Shaping a minibinder for a putative adenylate kinase

The target, a putative adenylate kinase from Thermofilaceae: MAVLITGTPGVGKTSVAQSLASTLGKKYVDVAKLAAENNLVKGFDPELQAYIVDTSSVRALLEEILTCNEVVDTHIVECVPKRKVTHVIVLRLNPLELKKRLEARGYPNRKIAANVEAEVLDSVLIDAVKWFGERKVFEVDTTGKSVGEIVNIVRLVLEGKGRNFKPGNVNWLENFYYLLGKT

The starting binder, 72 residues long: MSAEEMKAQLRKFRELLKQYDDPEAKELIRKIDEVLESGDPEAMLQVILETARWIKRMLKSGKLKFPFILKI

The predicted pose of the binder on its target:
Amino acid sequence: MAVLITGTPGVGKTSVAQSLASTLGKKYVDVAKLAAENNLVKGFDPELQAYIVDTSSVRALLEEILTCNEVVDTHIVECVPKRKVTHVIVLRLNPLELKKRLEARGYPNRKIAANVEAEVLDSVLIDAVKWFGERKVFEVDTTGKSVGEIVNIVRLVLEGKGRNFKPGNVNWLENFYYLLGKT
Amino acid sequence: MSAEEMKAQLRKFRELLKQYDDPEAKELIRKIDEVLESGDPEAMLQVILETARWIKRMLKSGKLKFPFILKI
Repeated sequence: MAVLITGTPGVGKTSVAQSLASTLGKKYVDVAKLAAENNLVKGFDPELQAYIVDTSSVRALLEEILTCNEVVDTHIVECVPKRKVTHVIVLRLNPLELKKRLEARGYPNRKIAANVEAEVLDSVLIDAVKWFGERKVFEVDTTGKSVGEIVNIVRLVLEGKGRNFKPGNVNWLENFYYLLGKT
Repeated sequence: MSAEEMKAQLRKFRELLKQYDDPEAKELIRKIDEVLESGDPEAMLQVILETARWIKRMLKSGKLKFPFILKI
């Protein structure tokens, strides 16, 4: 069973995915690293300080290498073959906490604003539901939780105890719409 | 949020809305122009929220995508 850990850049996907993989004895797959190592990057956006990924080529590579025993880490959900994944875990974070984390990383203001805006608008969740279908997708609010607490929630979801984590259980828009329009 | 911040946000939203040949986007532009002229803070916040909801609908329908989603 392959599991996708996804979410807006900066929500903590890597820490959760690495810990989950270790706990489950599964292989951790860093899609960004894989794309770079296989020359599947098309360009660079200097304003966002981000590489532009060849999504369809990454997906073709993952079709070849995934054996259903992985924890996959990416925010680019279309990179991941639909049929290789049983659970899609969308990590969510309070947009003000996300902003603080991205500021601490020293990201340019445009990159911070873009990521915060995406989180307020549910962008990764929307993409995940569209690509994988609602039944495979779960939302976990990570605000105020340790990596260990989040991994425990994910394990419950993987055991079929994820009823409270179905899509639509996190809503930032009504409280954080004032953060939009900064890009 | 100050009135100047609301106006700045509304002007940014107006530029986004102009990029779409969409009846709701055109109506929102008209509402933005009205609230910028009146300067009523409650009306401005309401139009900001209405536009935010439109953006989310456009994301769900696939008519709008975040450019950074395809970037690492």

The site spans three patches of the target. The binder's first and third helices meet target L173, E174, Y177, Y178 and L180. Its third helix and the loop beyond cover the target stretch from A114 to I126. Its tail lies along target strand residues Y51 to V53, near D45 and H75.

Each verdict on binding comes from a predicted interface score, and the structures too are computed rather than measured. Substitutions are always in the binder. Each variant is compared with the baseline, the best design so far.

What does K12->N + A52->E do?

Result: The variant is far inferior by the score and has no reliable pose. Binder K12 only grazed target G181 and T183, while A52 rested on target L173. A charge against that leucine is a plausible cause, though the substitutions are not separated.

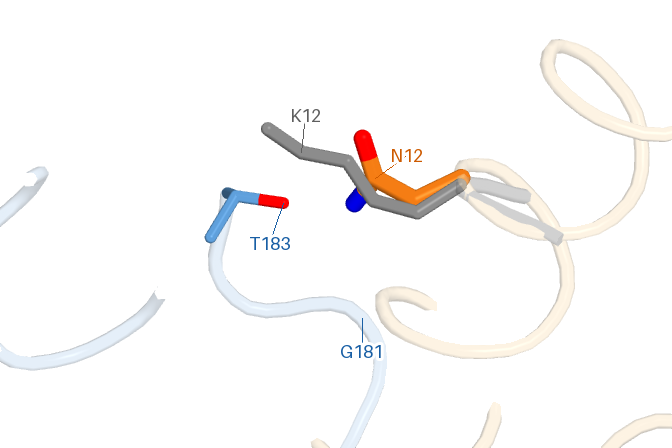
K12->N laid onto the earlier pose near target G181 and T183, with the old side chain gray, the new one orange and target residues blue. In every panel, a dashed line is a polar contact in that particular model; the discussion ignores those that don't recur across predictions.

How does Q9->K + R53->A fare?

Result: It is predicted to be very damaging. Binder Q9 hydrogen-bonded to the backbone of target Y177 and L180; lysine bonds to Y178 and L180 instead. Alanine at 53 gives up the salt bridge to target E174. Either change could matter.

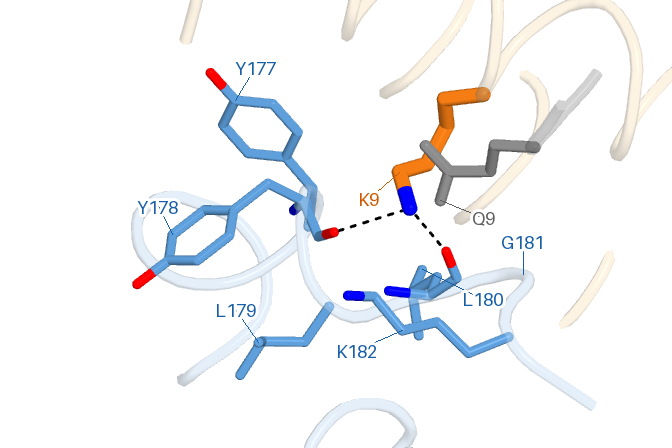
Q9->K beside target Y177, Y178 and L180.

What follows from A52->L + R53->M?

Result: The calculation strongly disfavors it. Binder L52 extends beyond target L173 to L121, Y177 and L180, and M53 trades the salt bridge for packing on L173. Meanwhile binder Q9 loses its hydrogen bonds to the target backbone, so the added bulk may displace the first helix.

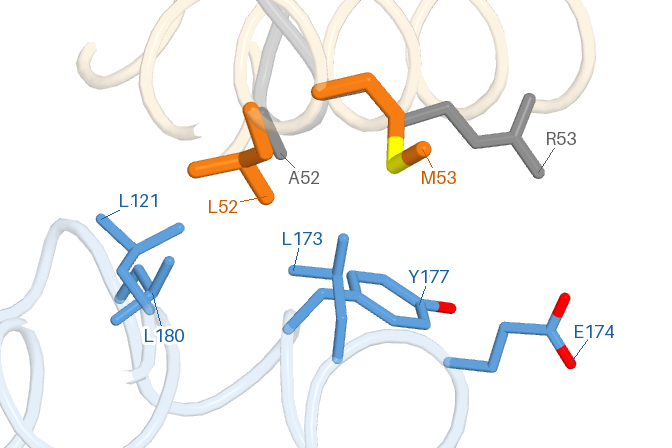
A52->L + R53->M with target L121, L173, E174, Y177 and L180.

What about I55->V + K71->E?

Result: This pair is expected to hurt. Binder V55 still touches target L121. In the tail, K71 lay against target Y51 and I52 and paired with D45; glutamate moves to target P9 and R105. Charge reversal probably drives it away from the aspartate.

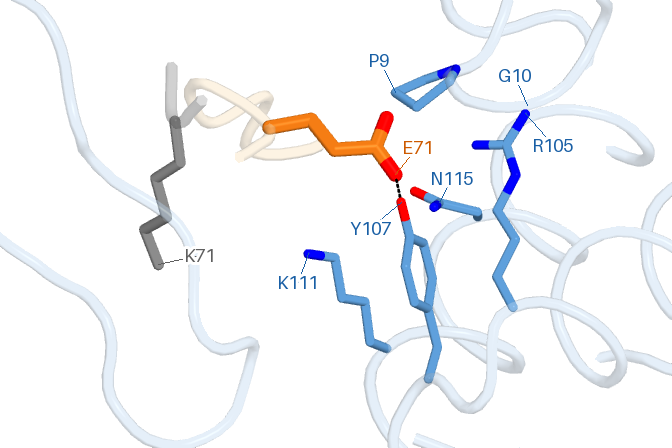
K71->E near target P9 and R105, with the old binder laid onto the new pose.

How does I55->M + K71->R compare?

Result: It is superior by the score and becomes the baseline. Binder M55 keeps the contact with target L121, while binder K56 gains L121 and L59 gains S123 and I126. Binder R71 retains target Y51 but lacks the D45 salt bridge. Flexible methionine may let the third helix settle closer, though neither substitution is tested alone.

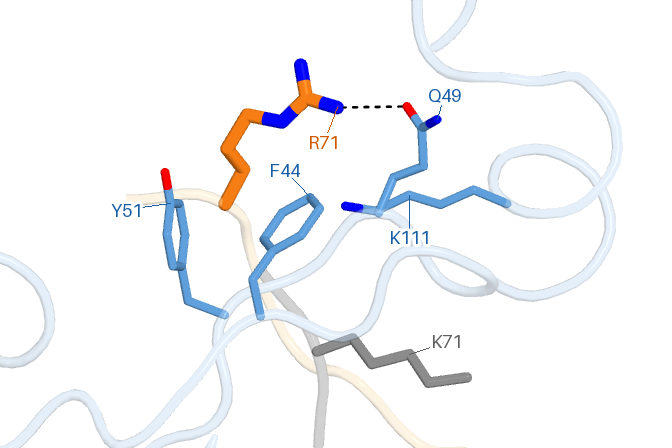
K71->R near target F44, Q49 and Y51, with the old binder laid onto the new pose.

What happens with L59->E + F66->V?

Result: The pair is expected to hurt badly. Binder E59 adds a hydrogen bond to target S123 but leaves I126. Binder V66 keeps target E117 and A118 but cannot reach L121 and S123 as phenylalanine did. One polar bond seems poor compensation for the lost hydrophobic cover.

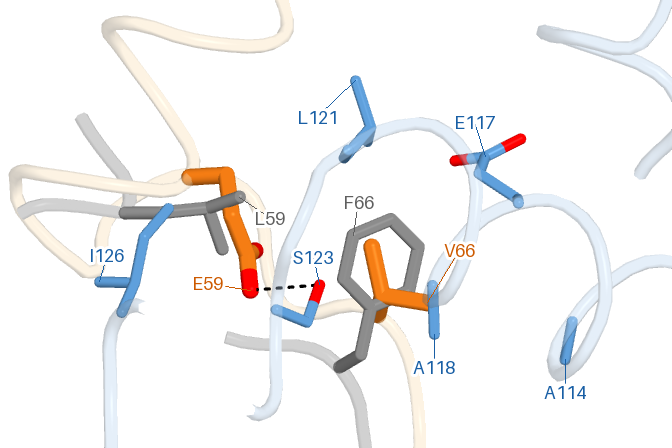
L59->E + F66->V over target E117, A118, L121, S123 and I126.

What is the effect of M55->N + K60->F?

Result: It is heavily disfavored by the calculation, and no dependable pose emerges. Binder M55 had lain on target L121, and K60 on I126. Short, polar asparagine is probably a poor partner for leucine, but the bulky ring at 60 may contribute.

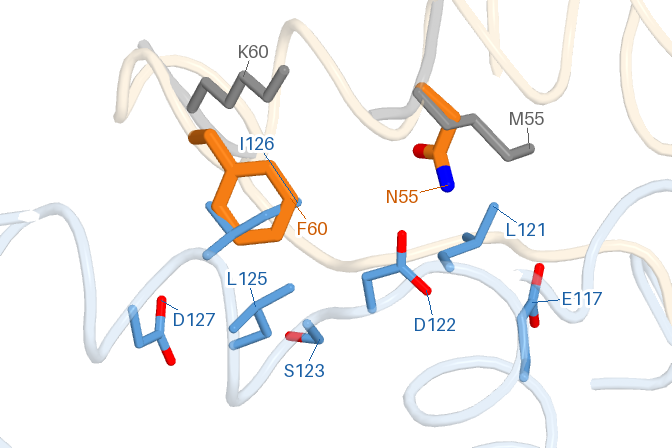
M55->N + K60->F laid onto the earlier pose near target L121, D122 and I126.

How does S61->R + F68->D perform?

Result: It is predicted to be tolerated, with about the same score, and the baseline stays. Binder position 61 hardly reaches target K130 either way. Binder F68 touched target P9, H75, A118, S123 and V124, whereas aspartate meets only I76. The contacts do not explain why this costs so little.

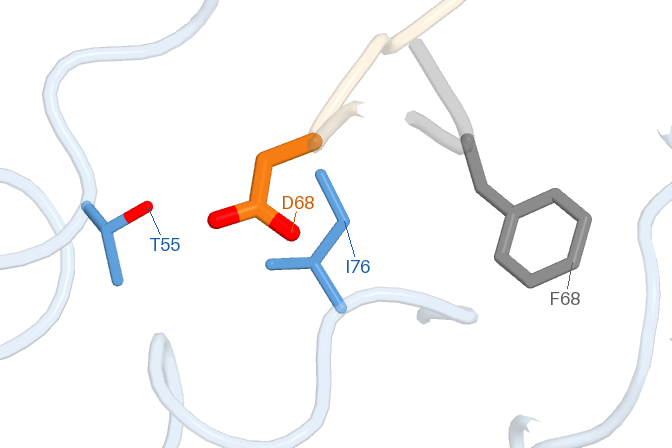
F68->D near target T55 and I76, with the old binder laid onto the new pose.

And R71->K + I72->V?

Result: The score is essentially level, so neither substitution is kept. Binder K71 leaves target Y51 and merely brushes A32. Binder V72 keeps Y51 and exchanges A32 for A36 and V41, suggesting that the tail has more than one way to sit.

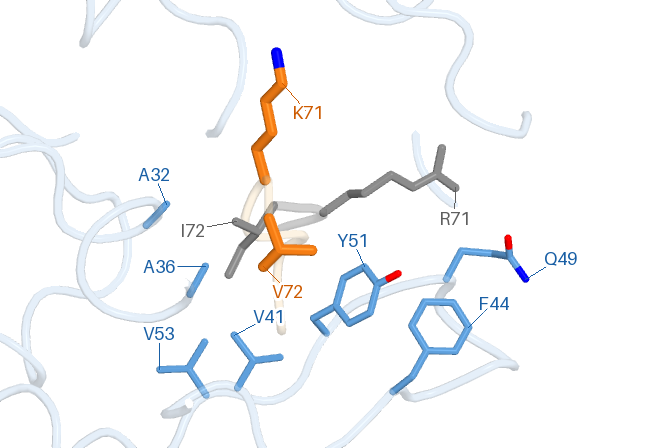
R71->K + I72->V among target A32, A36, V41 and Y51.

What comes of Q9->F + A52->L?

Result: A large loss of binding is predicted. Binder F9 lies against target Y177, Y178 and L180 but cannot make glutamine's hydrogen bonds. Binder L52 again spreads to target L121, Y177 and L180, and binder F13 loses L180. Both variants with L52 fare very poorly, which suggests crowding.

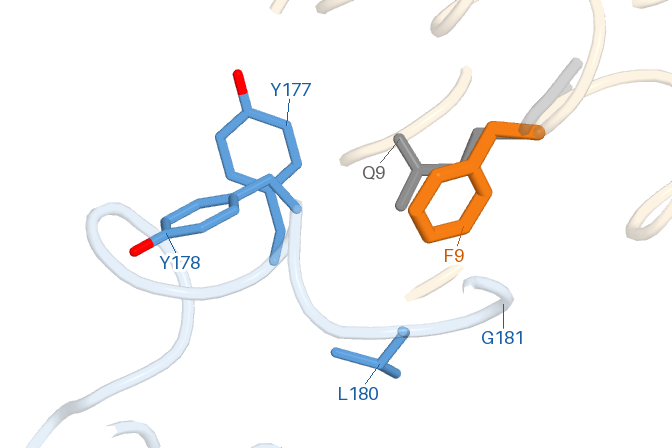
Q9->F against target Y177, Y178 and L180.

Where does Q9->E + F68->Y land?

Result: It is inferior by the score. Binder E9 touches target L180, but a charged carboxylate cannot donate hydrogen bonds to backbone carbonyls. Binder Y68 has no stable target contact. Since aspartate was tolerated at 68, position 9 is the likelier cause.

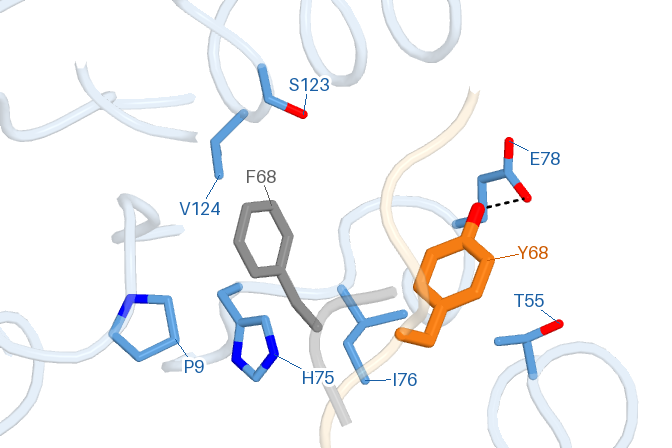
F68->Y with target P9, H75, S123 and V124.

What does Q9->W + S61->W bring?

Result: The calculation disfavors it. Binder W9 keeps a hydrogen bond to the backbone of target L180 but loses the one to Y177, and binder K12 and F13 gain target G181. With W61 still only skimming target K130, the lost bond is a reasonable suspect.

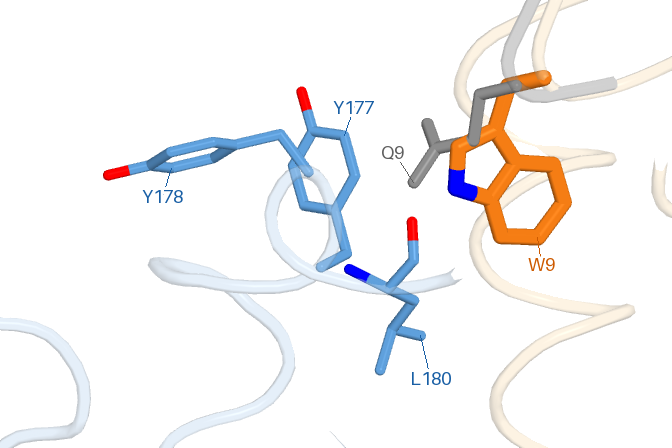
Q9->W beside target Y177, Y178 and L180.

How does M1->Q + L70->H turn out?

Result: It is predicted to be advantageous and is carried forward as the baseline. Binder Q1 rests on target Y178 as methionine did. Binder L70 had only faint contacts, whereas H70 hydrogen-bonds to target T55 and pairs backbone to backbone with V53. Binder R71 also forms a salt bridge with target D45. A better anchored tail is the likely explanation, though H70 is not tested alone.

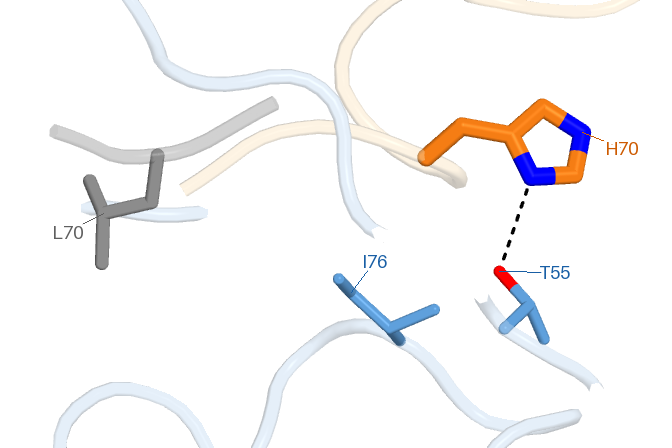
L70->H near target T55 and I76, with the old binder laid onto the new pose.

What is the outcome of F13->I + I48->R?

Result: It is expected to be very damaging. Binder I13 loses phenylalanine's contact with target L180 and G181. Binder R48 stays on target Y177 and bonds to the backbone of Y177, Y178 and L180, while binder Q9 loses its bonds there. Arginine appears to compete for the same groups.

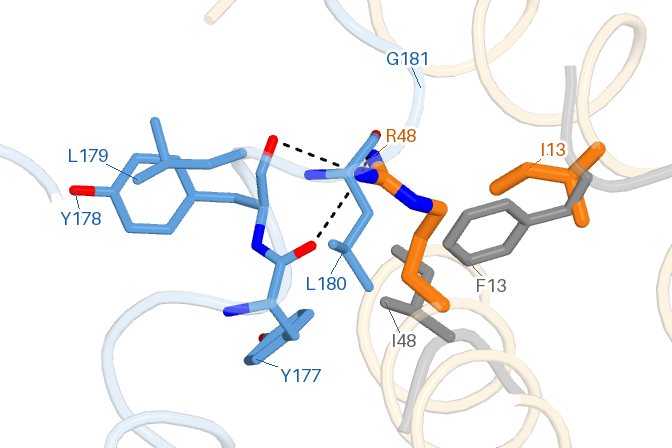
F13->I + I48->R with target Y177, Y178, L180 and G181.

What does Q9->K + I48->E change?

Result: The variant falls below the baseline by the score. Binder K9 again bonds to target Y178 in place of Y177. Binder E48 still touches target Y177, but binder L45 no longer does. A carboxylate probably suits that ring less well than isoleucine.

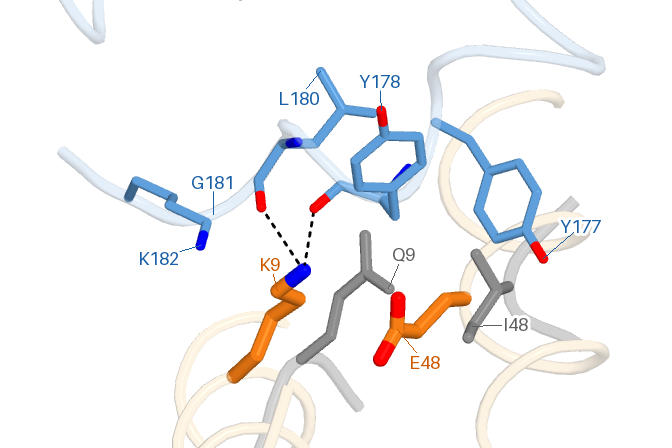
Q9->K + I48->E with target Y177, Y178 and L180.

The best design carries M1->Q + I55->M + L70->H + K71->R. It is far superior to the start by the score, and its predicted interface is confident.

Its sequence: QSAEEMKAQLRKFRELLKQYDDPEAKELIRKIDEVLESGDPEAMLQVILETARWMKRMLKSGKLKFPFIHRI

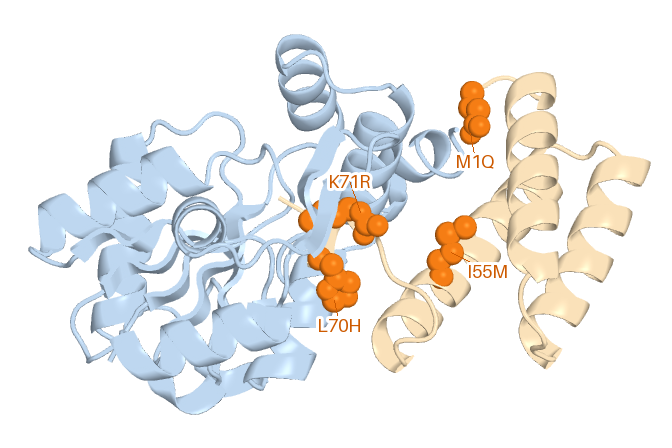
The final complex, with the target pale blue, the binder pale orange and side chains that differ from the start as orange spheres.

Because substitutions come in pairs, lessons about single positions are inferences. Around target Y177 and L180, the predictions favor binder Q9 bonding to the backbone, supported by hydrophobic F13, L45, I48 and L49, with a small A52 against target L173. Every variant that replaces Q9 or R53, enlarges A52 or puts a charge at 48 is disfavored.

Over target L121 to I126, the predictions favor hydrophobic cover from binder M55, L59 and F66, with K56 pairing with target D122. Polar residues at 55 or 59 are best avoided. Along the target strand, they favor a hydrogen-bonding histidine at binder 70, a positive rather than negative residue at 71 near target D45, and an aliphatic residue at 72. Binder positions 61 and 68 appear more forgiving.